# Side-chain edits at the interface of a nanobody and a haem-binding domain

The nanobody studied here covers a largely helical surface of a haem-binding domain-containing protein from Verrucomicrobiae, where charged and polar side chains lie among small nonpolar ones. All structures are computed, and every judgment about binding rests on prediction rather than measurement.

Target sequence: MHLARLAILSAILMAGAGAHPHVEPPVEESKAERDALLTSKTLTLSEGLPHLAKEAAAFAREEKRRDTQTLADFKFYTPDVKPDPARDQRLRQILADPASLAMWTQKRCGGFHPDWSFNWRSGRKDIHALVCFGCKELMILSPEQQLRYNLTPAAFKKLQAELVPLRAKHPGKPAS

Starting nanobody: EVQLVESGGGLVQAGGSLRLSCVASGITISGDFMAWYRQPPGNERDWVATIHKSITLYADSVKGRFTVSRDNAKNTLYLQMNSLEPEDTATYYCWDSKNKIWGQGTLVTVSS

Structure prediction before any mutation:
Amino acid sequence: MHLARLAILSAILMAGAGAHPHVEPPVEESKAERDALLTSKTLTLSEGLPHLAKEAAAFAREEKRRDTQTLADFKFYTPDVKPDPARDQRLRQILADPASLAMWTQKRCGGFHPDWSFNWRSGRKDIHALVCFGCKELMILSPEQQLRYNLTPAAFKKLQAELVPLRAKHPGKPAS
Amino acid sequence: EVQLVESGGGLVQAGGSLRLSCVASGITISGDFMAWYRQPPGNERDWVATIHKSITLYADSVKGRFTVSRDNAKNTLYLQMNSLEPEDTATYYCWDSKNKIWGQGTLVTVSS
Repeated sequence: MHLARLAILSAILMAGAGAHPHVEPPVEESKAERDALLTSKTLTLSEGLPHLAKEAAAFAREEKRRDTQTLADFKFYTPDVKPDPARDQRLRQILADPASLAMWTQKRCGGFHPDWSFNWRSGRKDIHALVCFGCKELMILSPEQQLRYNLTPAAFKKLQAELVPLRAKHPGKPAS
Repeated sequence: EVQLVESGGGLVQAGGSLRLSCVASGITISGDFMAWYRQPPGNERDWVATIHKSITLYADSVKGRFTVSRDNAKNTLYLQMNSLEPEDTATYYCWDSKNKIWGQGTLVTVSS
């Protein structure tokens, strides 16, 4: 019984390493998380630290000297940003629109690195959407699941327009 | 053939009202995530309002003046525009997210 559980966990870890084909989640799999955003009383943003791999020296300096938090194994600056009411509504529309997302495809982008986290609640559940500008991807996280998507070109452009002006703590150029 | 057709645009004085319609054909829009956008002359297309099921969201510039609604029996999305201002002058477009389709637009001109 324990050996079978260890074999299952090992297979999951190896699949995460990219050695095996993935069954990519359809956009509808994140419907509950996206719908909850439309009615959530809270939406906050967390600014990401420099890219751990591509900007390793900057990452190490910022982690040492700035106030940070960990979300889903990634580092973000604290405190969170509360967007002004107009931006809040635009972000909810962008993130909740299923046409903002497409099924994930493997890319040569240097690995997922979140430039921002969007944070909201559904009841007592914390939900996050992590955006990677370099990969043009969105990862939706809840207690039940972790779902990874491509951003459509239109959604990517809109998110950049909203988020680049909010950059406050990152020491270098925004990732593209 | 699948299409969205906007109507109800025109010339109106500031302070006036218009109701825009977006009639869908070849698809059923009941419950769809749908939105109104507008494109002012010489500018990019801006988000105006969204409806998803019974939930509505509004751009700050139109909140309290515009109301989005849907009539499932008529397969039609509406935008009621009250207290119109010259800054509301634009071509208004209907968007259906499920089918990834835009309407062709209807021009609204608000004169001072």

Residues are numbered sequentially along each chain, not by an antibody scheme. Each mutant is made from the best design so far and compared with it.

## 1. K53G

K53G is computed to be favorable and is carried forward. The binder's Lys53, in CDR2, forms a salt bridge with target Asp35 but also lies near the like charge of target Lys31. Glycine makes no steady contact, which suggests that the repulsion costs more than the bridge contributes.

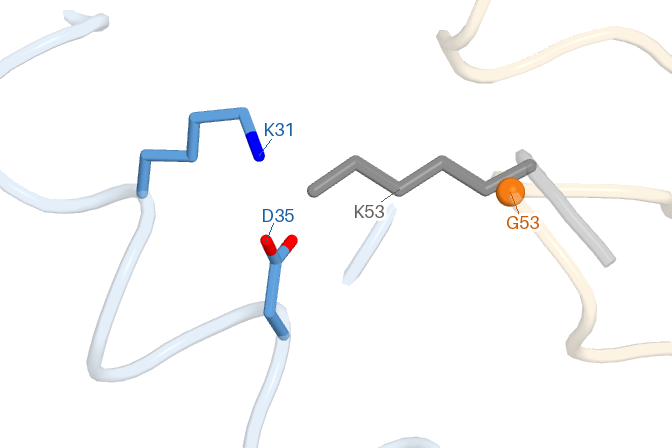
K53G beside target Lys31 and Asp35, with the old side chain gray, the new one orange and target residues blue. The close-ups each come from a single predicted structure, whose polar contacts are dashed; the text goes by what most predictions agree on, which may be fewer bonds.

## 2. F33L+T50G

F33L+T50G is predicted to weaken binding greatly and is discarded. The binder's Phe33, in CDR1, rests against target Gln93, Ala96, Asp97 and Pro98, while Thr50 in CDR2 hydrogen-bonds to that same glutamine. The mutant gives up both the aromatic ring and the hydroxyl and cannot be docked reliably; either loss could be responsible.

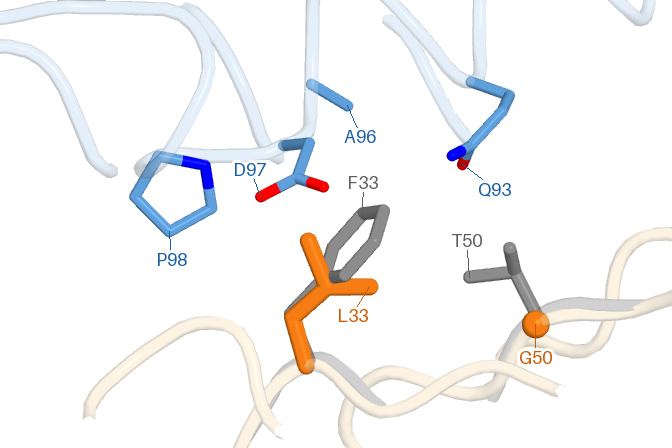
F33L+T50G laid onto the earlier pose, with target Gln93, Ala96, Asp97 and Pro98.

## 3. S97T

S97T underperforms severely in silico, so serine stays. In CDR3, the binder's Ser97 touches target Pro98 and hydrogen-bonds to target Asp97 and the backbone of Ala99. Threonine keeps the hydroxyl, yet no dependable binding mode emerges, perhaps because its extra methyl group finds no room.

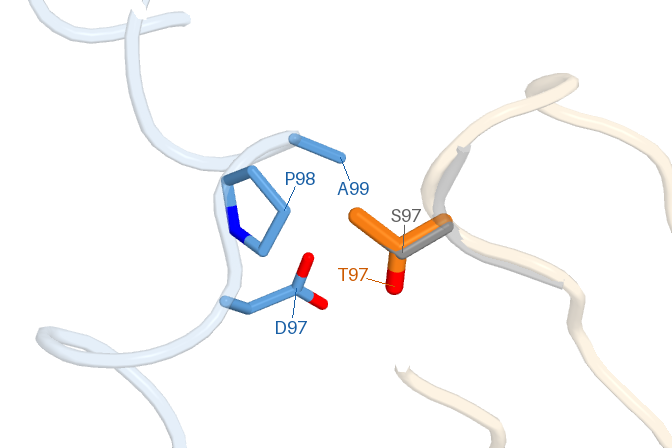
S97T laid onto the earlier pose, with target Asp97, Pro98 and Ala99.

## 4. H52N

H52N is predicted to strengthen binding and is retained. At this CDR2 position, histidine and asparagine both hydrogen-bond to target Asp35 and lie against target Leu38. The compact amide may fit more comfortably, but the unchanged contacts do not explain the gain.

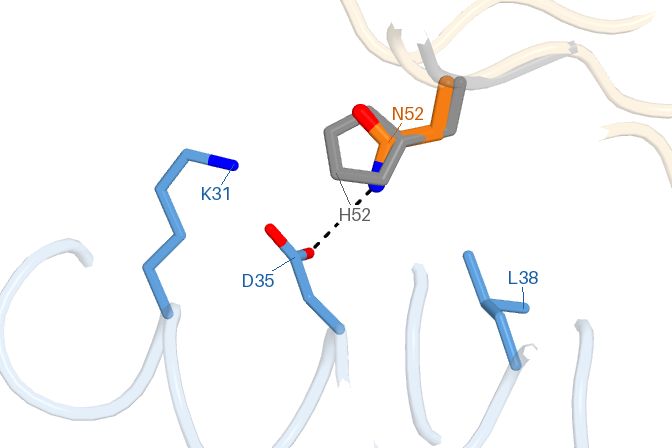
H52N with target Lys31, Asp35 and Leu38.

## 5. F33R+I55F

F33R+I55F is computed to be highly unfavorable and is dropped. A flexible, charged chain replaces the binder's ring over target Ala96 and Pro98, while CDR2 Ile55, which touches target Thr39, becomes bulkier. Either could disturb the packing, and the nanobody's placement becomes uncertain.

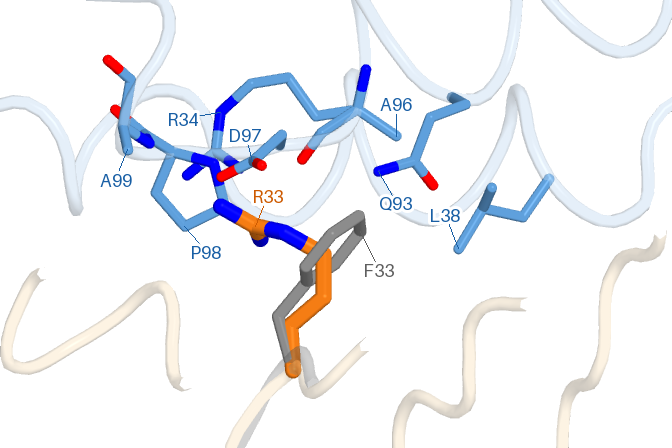
F33R laid onto the earlier pose, with target residues including Gln93, Ala96, Asp97 and Pro98.

## 6. N52Q+S97D

N52Q+S97D underperforms by a wide margin in silico and is set aside. Glutamine lengthens the side chain that bonds to target Asp35, and aspartate puts a negative charge where the binder's serine bonds to target Asp97. No reliable complex is obtained. Repulsion is a plausible cause, though the two edits cannot be separated.

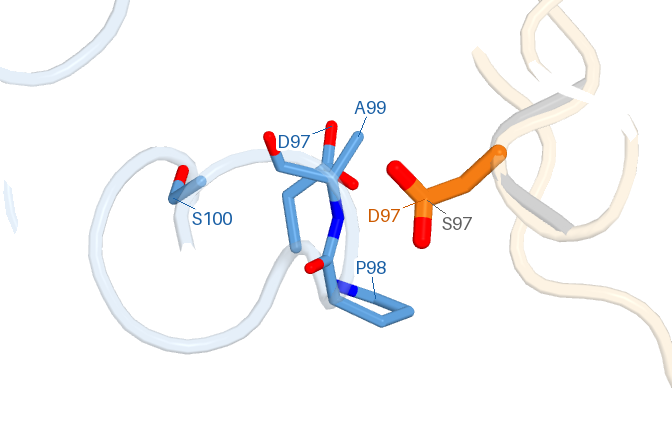
S97D laid onto the earlier pose, with target Asp97, Pro98, Ala99 and Ser100.

## 7. W95T+K100R

W95T+K100R outperforms the best design so far in silico, and both CDR3 edits are kept. The binder's Trp95 hydrogen-bonds to target Asp97 and touches Ala99, whereas threonine has no lasting partner. Conversely, the binder's Lys100 has no steady contact, but arginine hydrogen-bonds to the target backbone at Pro98 and Leu101. Its guanidinium group is well suited to bridging carbonyls, although neither edit is tested alone.

The surrounding contacts also shift. Binder Tyr37 gains a hydrogen bond to target Lys158, and binder Leu57 gains contact with target Leu38. The binder loses hydrogen bonds from Trp47 and Thr50 to target Gln93, and from Ser97 to the backbone of target Ala99.

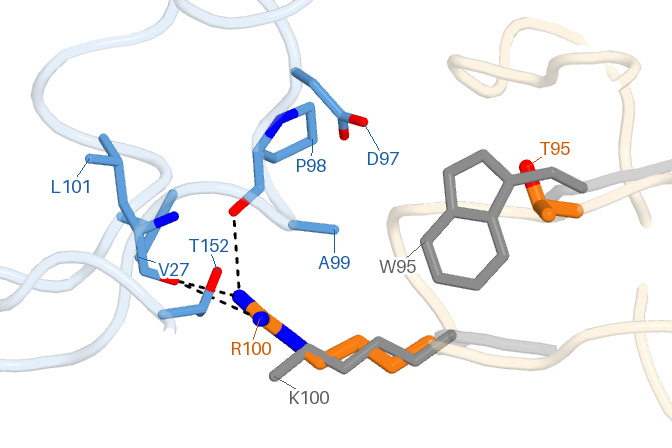
W95T+K100R with target residues including Asp97, Pro98, Ala99 and Leu101.

## 8. F33W+R100K

F33W+R100K is predicted to weaken binding sharply and is not adopted. Tryptophan enlarges the ring that covers target Ala96, Asp97 and Pro98, and lysine removes the guanidinium that bonds to the target backbone. The model finds no convincing orientation. Earlier designs dock with Lys100, which casts suspicion on the larger ring, but those designs also have Trp95.

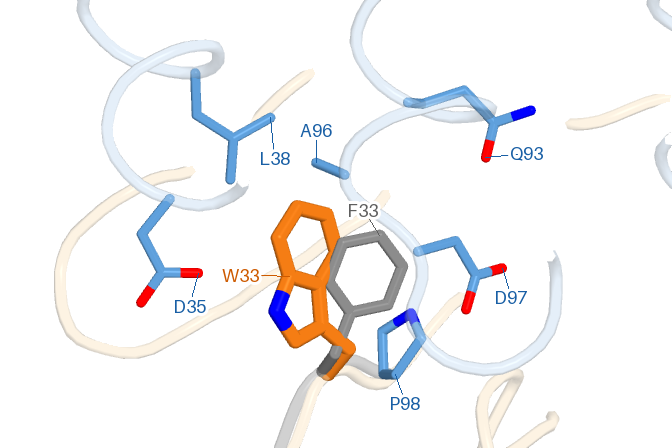
F33W laid onto the earlier pose, with target residues including Leu38, Ala96, Asp97 and Pro98.

## 9. N52I+Y58N

N52I+Y58N is computed to be strongly unfavorable, so neither edit is kept. Isoleucine cannot reproduce the hydrogen bond from the binder's Asn52 to target Asp35, and only grazes target Lys31, Asp35 and Leu38. Binder Leu57 also loses contact with Leu38. CDR2 position 58 merely brushes target Gln89 before and after, making position 52 the likelier, though unproven, cause.

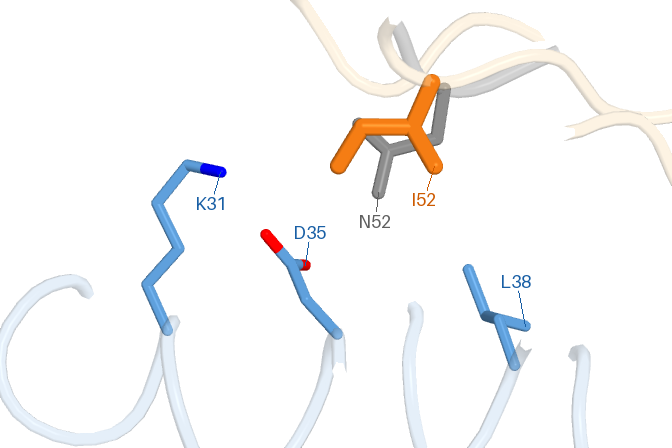
N52I with target Lys31, Asp35 and Leu38.

## 10. L57Y

L57Y underperforms heavily in silico, and leucine remains. The binder's Leu57, in CDR2, nestles against target Leu38, Arg92 and Gln93, whose side chains all offer hydrocarbon surface. This edit alone leaves the complex without a trustworthy arrangement, suggesting that the site suits a compact aliphatic group better than a long, rigid phenol.

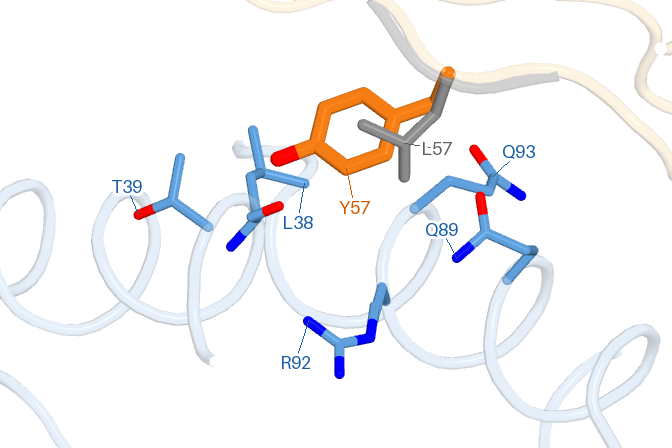
L57Y laid onto the earlier pose, with target Leu38, Thr39, Gln89, Arg92 and Gln93.

## 11. S97G

S97G is computed to be roughly neutral, and the best design so far keeps its serine. Glycine gives up the hydrogen bond to target Asp97 and only skims target Asp97, Pro98 and Ala99, while binder Arg100 gains contact with Ala99. Taken with the threonine result, this suggests that small size matters more here than the hydroxyl.

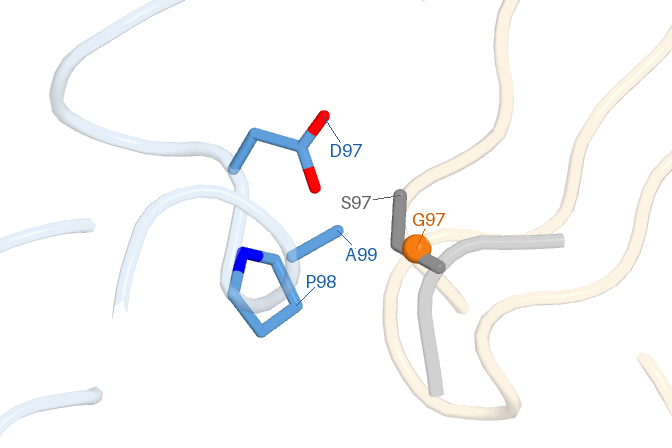
S97G with target Asp97, Pro98 and Ala99.

## 12. F33L+L57K

F33L+L57K is predicted to weaken binding substantially and is rejected. Leucine offers less flat surface than phenylalanine to target Ala96 and Pro98, and lysine brings a positive charge to a position that touches target Arg92. Both changes could contribute to the lack of a well-defined docking.

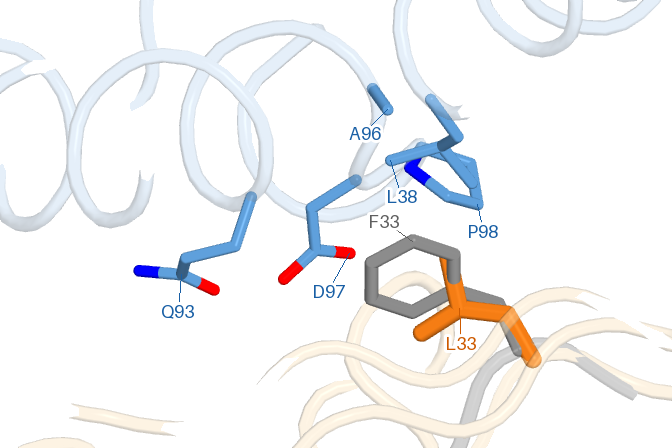
F33L laid onto the earlier pose, with target Leu38, Gln93, Ala96, Asp97 and Pro98.

## 13. F33M+T50H

F33M+T50H is computed to be very unfavorable and goes no further. The nanobody adopts a different pose. Its residue 33 leaves target Ala96, Asp97 and Pro98 for Glu144 and Gln145. Whereas binder Thr50 lightly touches target Gln93, His50 lies against target Pro143 and Gln146, hydrogen-bonding to the latter and to the backbone of Ser142 and Pro143. These new contacts evidently do not make up for the old ones.

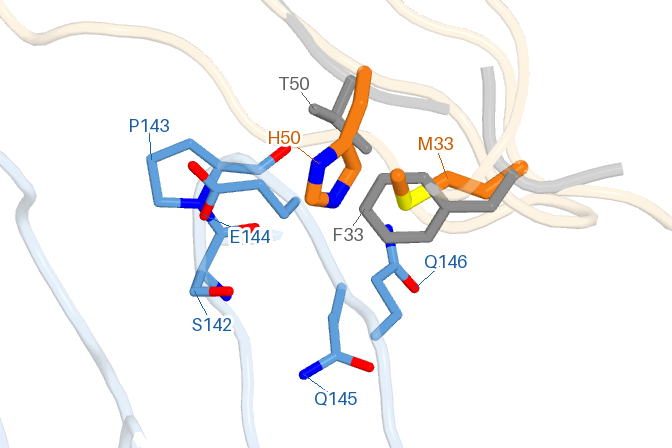
F33M+T50H with the old binder laid onto the new pose, beside target Ser142, Pro143, Glu144, Gln145 and Gln146.

## 14. F33L+L57Y

F33L+L57Y underperforms drastically in silico and is abandoned. It alters the binder's packing against both target Pro98 and target Leu38, and yields no credible placement. Since L57Y alone does the same, this mutant reveals little about F33L.

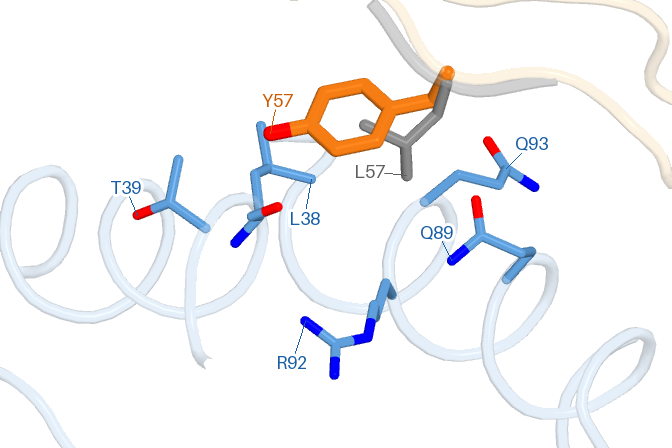
L57Y laid onto the earlier pose, with target Leu38, Thr39, Gln89, Arg92 and Gln93.

## 15. A35S+I55T

A35S+I55T is predicted to strengthen binding, and both edits are retained. The binder's Ala35, in CDR1, has no steady contact, while serine just reaches target Gln93. Binder Ile55 touches target Thr39, and threonine touches both Thr39 and Leu38. A smaller branched side chain may settle better here, but the gain cannot be assigned to either edit.

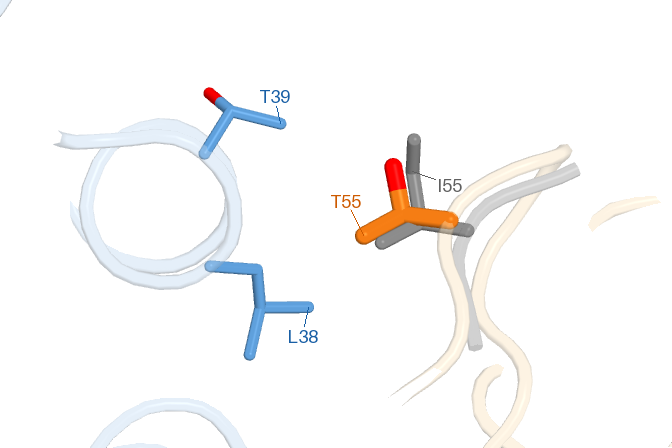
I55T with target Leu38 and Thr39.

## What the target wants from a binder

The best design overall combines A35S+H52N+K53G+I55T+W95T+K100R. It far outperforms the starting nanobody in silico, and its interface is predicted with confidence.

Final nanobody: EVQLVESGGGLVQAGGSLRLSCVASGITISGDFMSWYRQPPGNERDWVATINGSTTLYADSVKGRFTVSRDNAKNTLYLQMNSLEPEDTATYYCTDSKNRIWGQGTLVTVSS

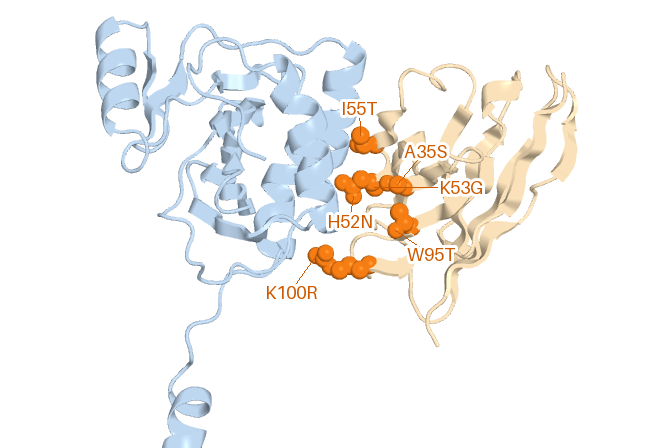
The final complex, with the target pale blue, the binder pale orange and side chains that differ from the start as orange spheres.

The predictions favor close, modestly sized packing around target Leu38 and the stretch from Arg92 to Pro98. On the binder, that means leucine at 57 and phenylalanine at 33, although position 33 is only ever edited alongside another. In CDR2 they also favor a short hydrogen-bond donor at 52 facing target Asp35, glycine over lysine at 53 and, as part of a pair, threonine at 55. In CDR3 they favor serine or glycine at 97, and arginine at 100 reaching the target backbone, together with threonine at 95.

The unedited framework completes the modelled interface. Binder Tyr37 hydrogen-bonds to target Gln93 and Lys158, binder Glu44 forms a salt bridge with target Lys157, binder Trp47 covers target Gln89, Arg90 and Gln93, and binder Asp60 touches target Ala86.

The predictions argue most directly against added bulk at binder positions 57 and 97 and against lysine beside target Lys31. More tentatively, they discourage replacing Phe33, putting a nonpolar residue at 52, or placing like charges next to target Asp97 or Arg92.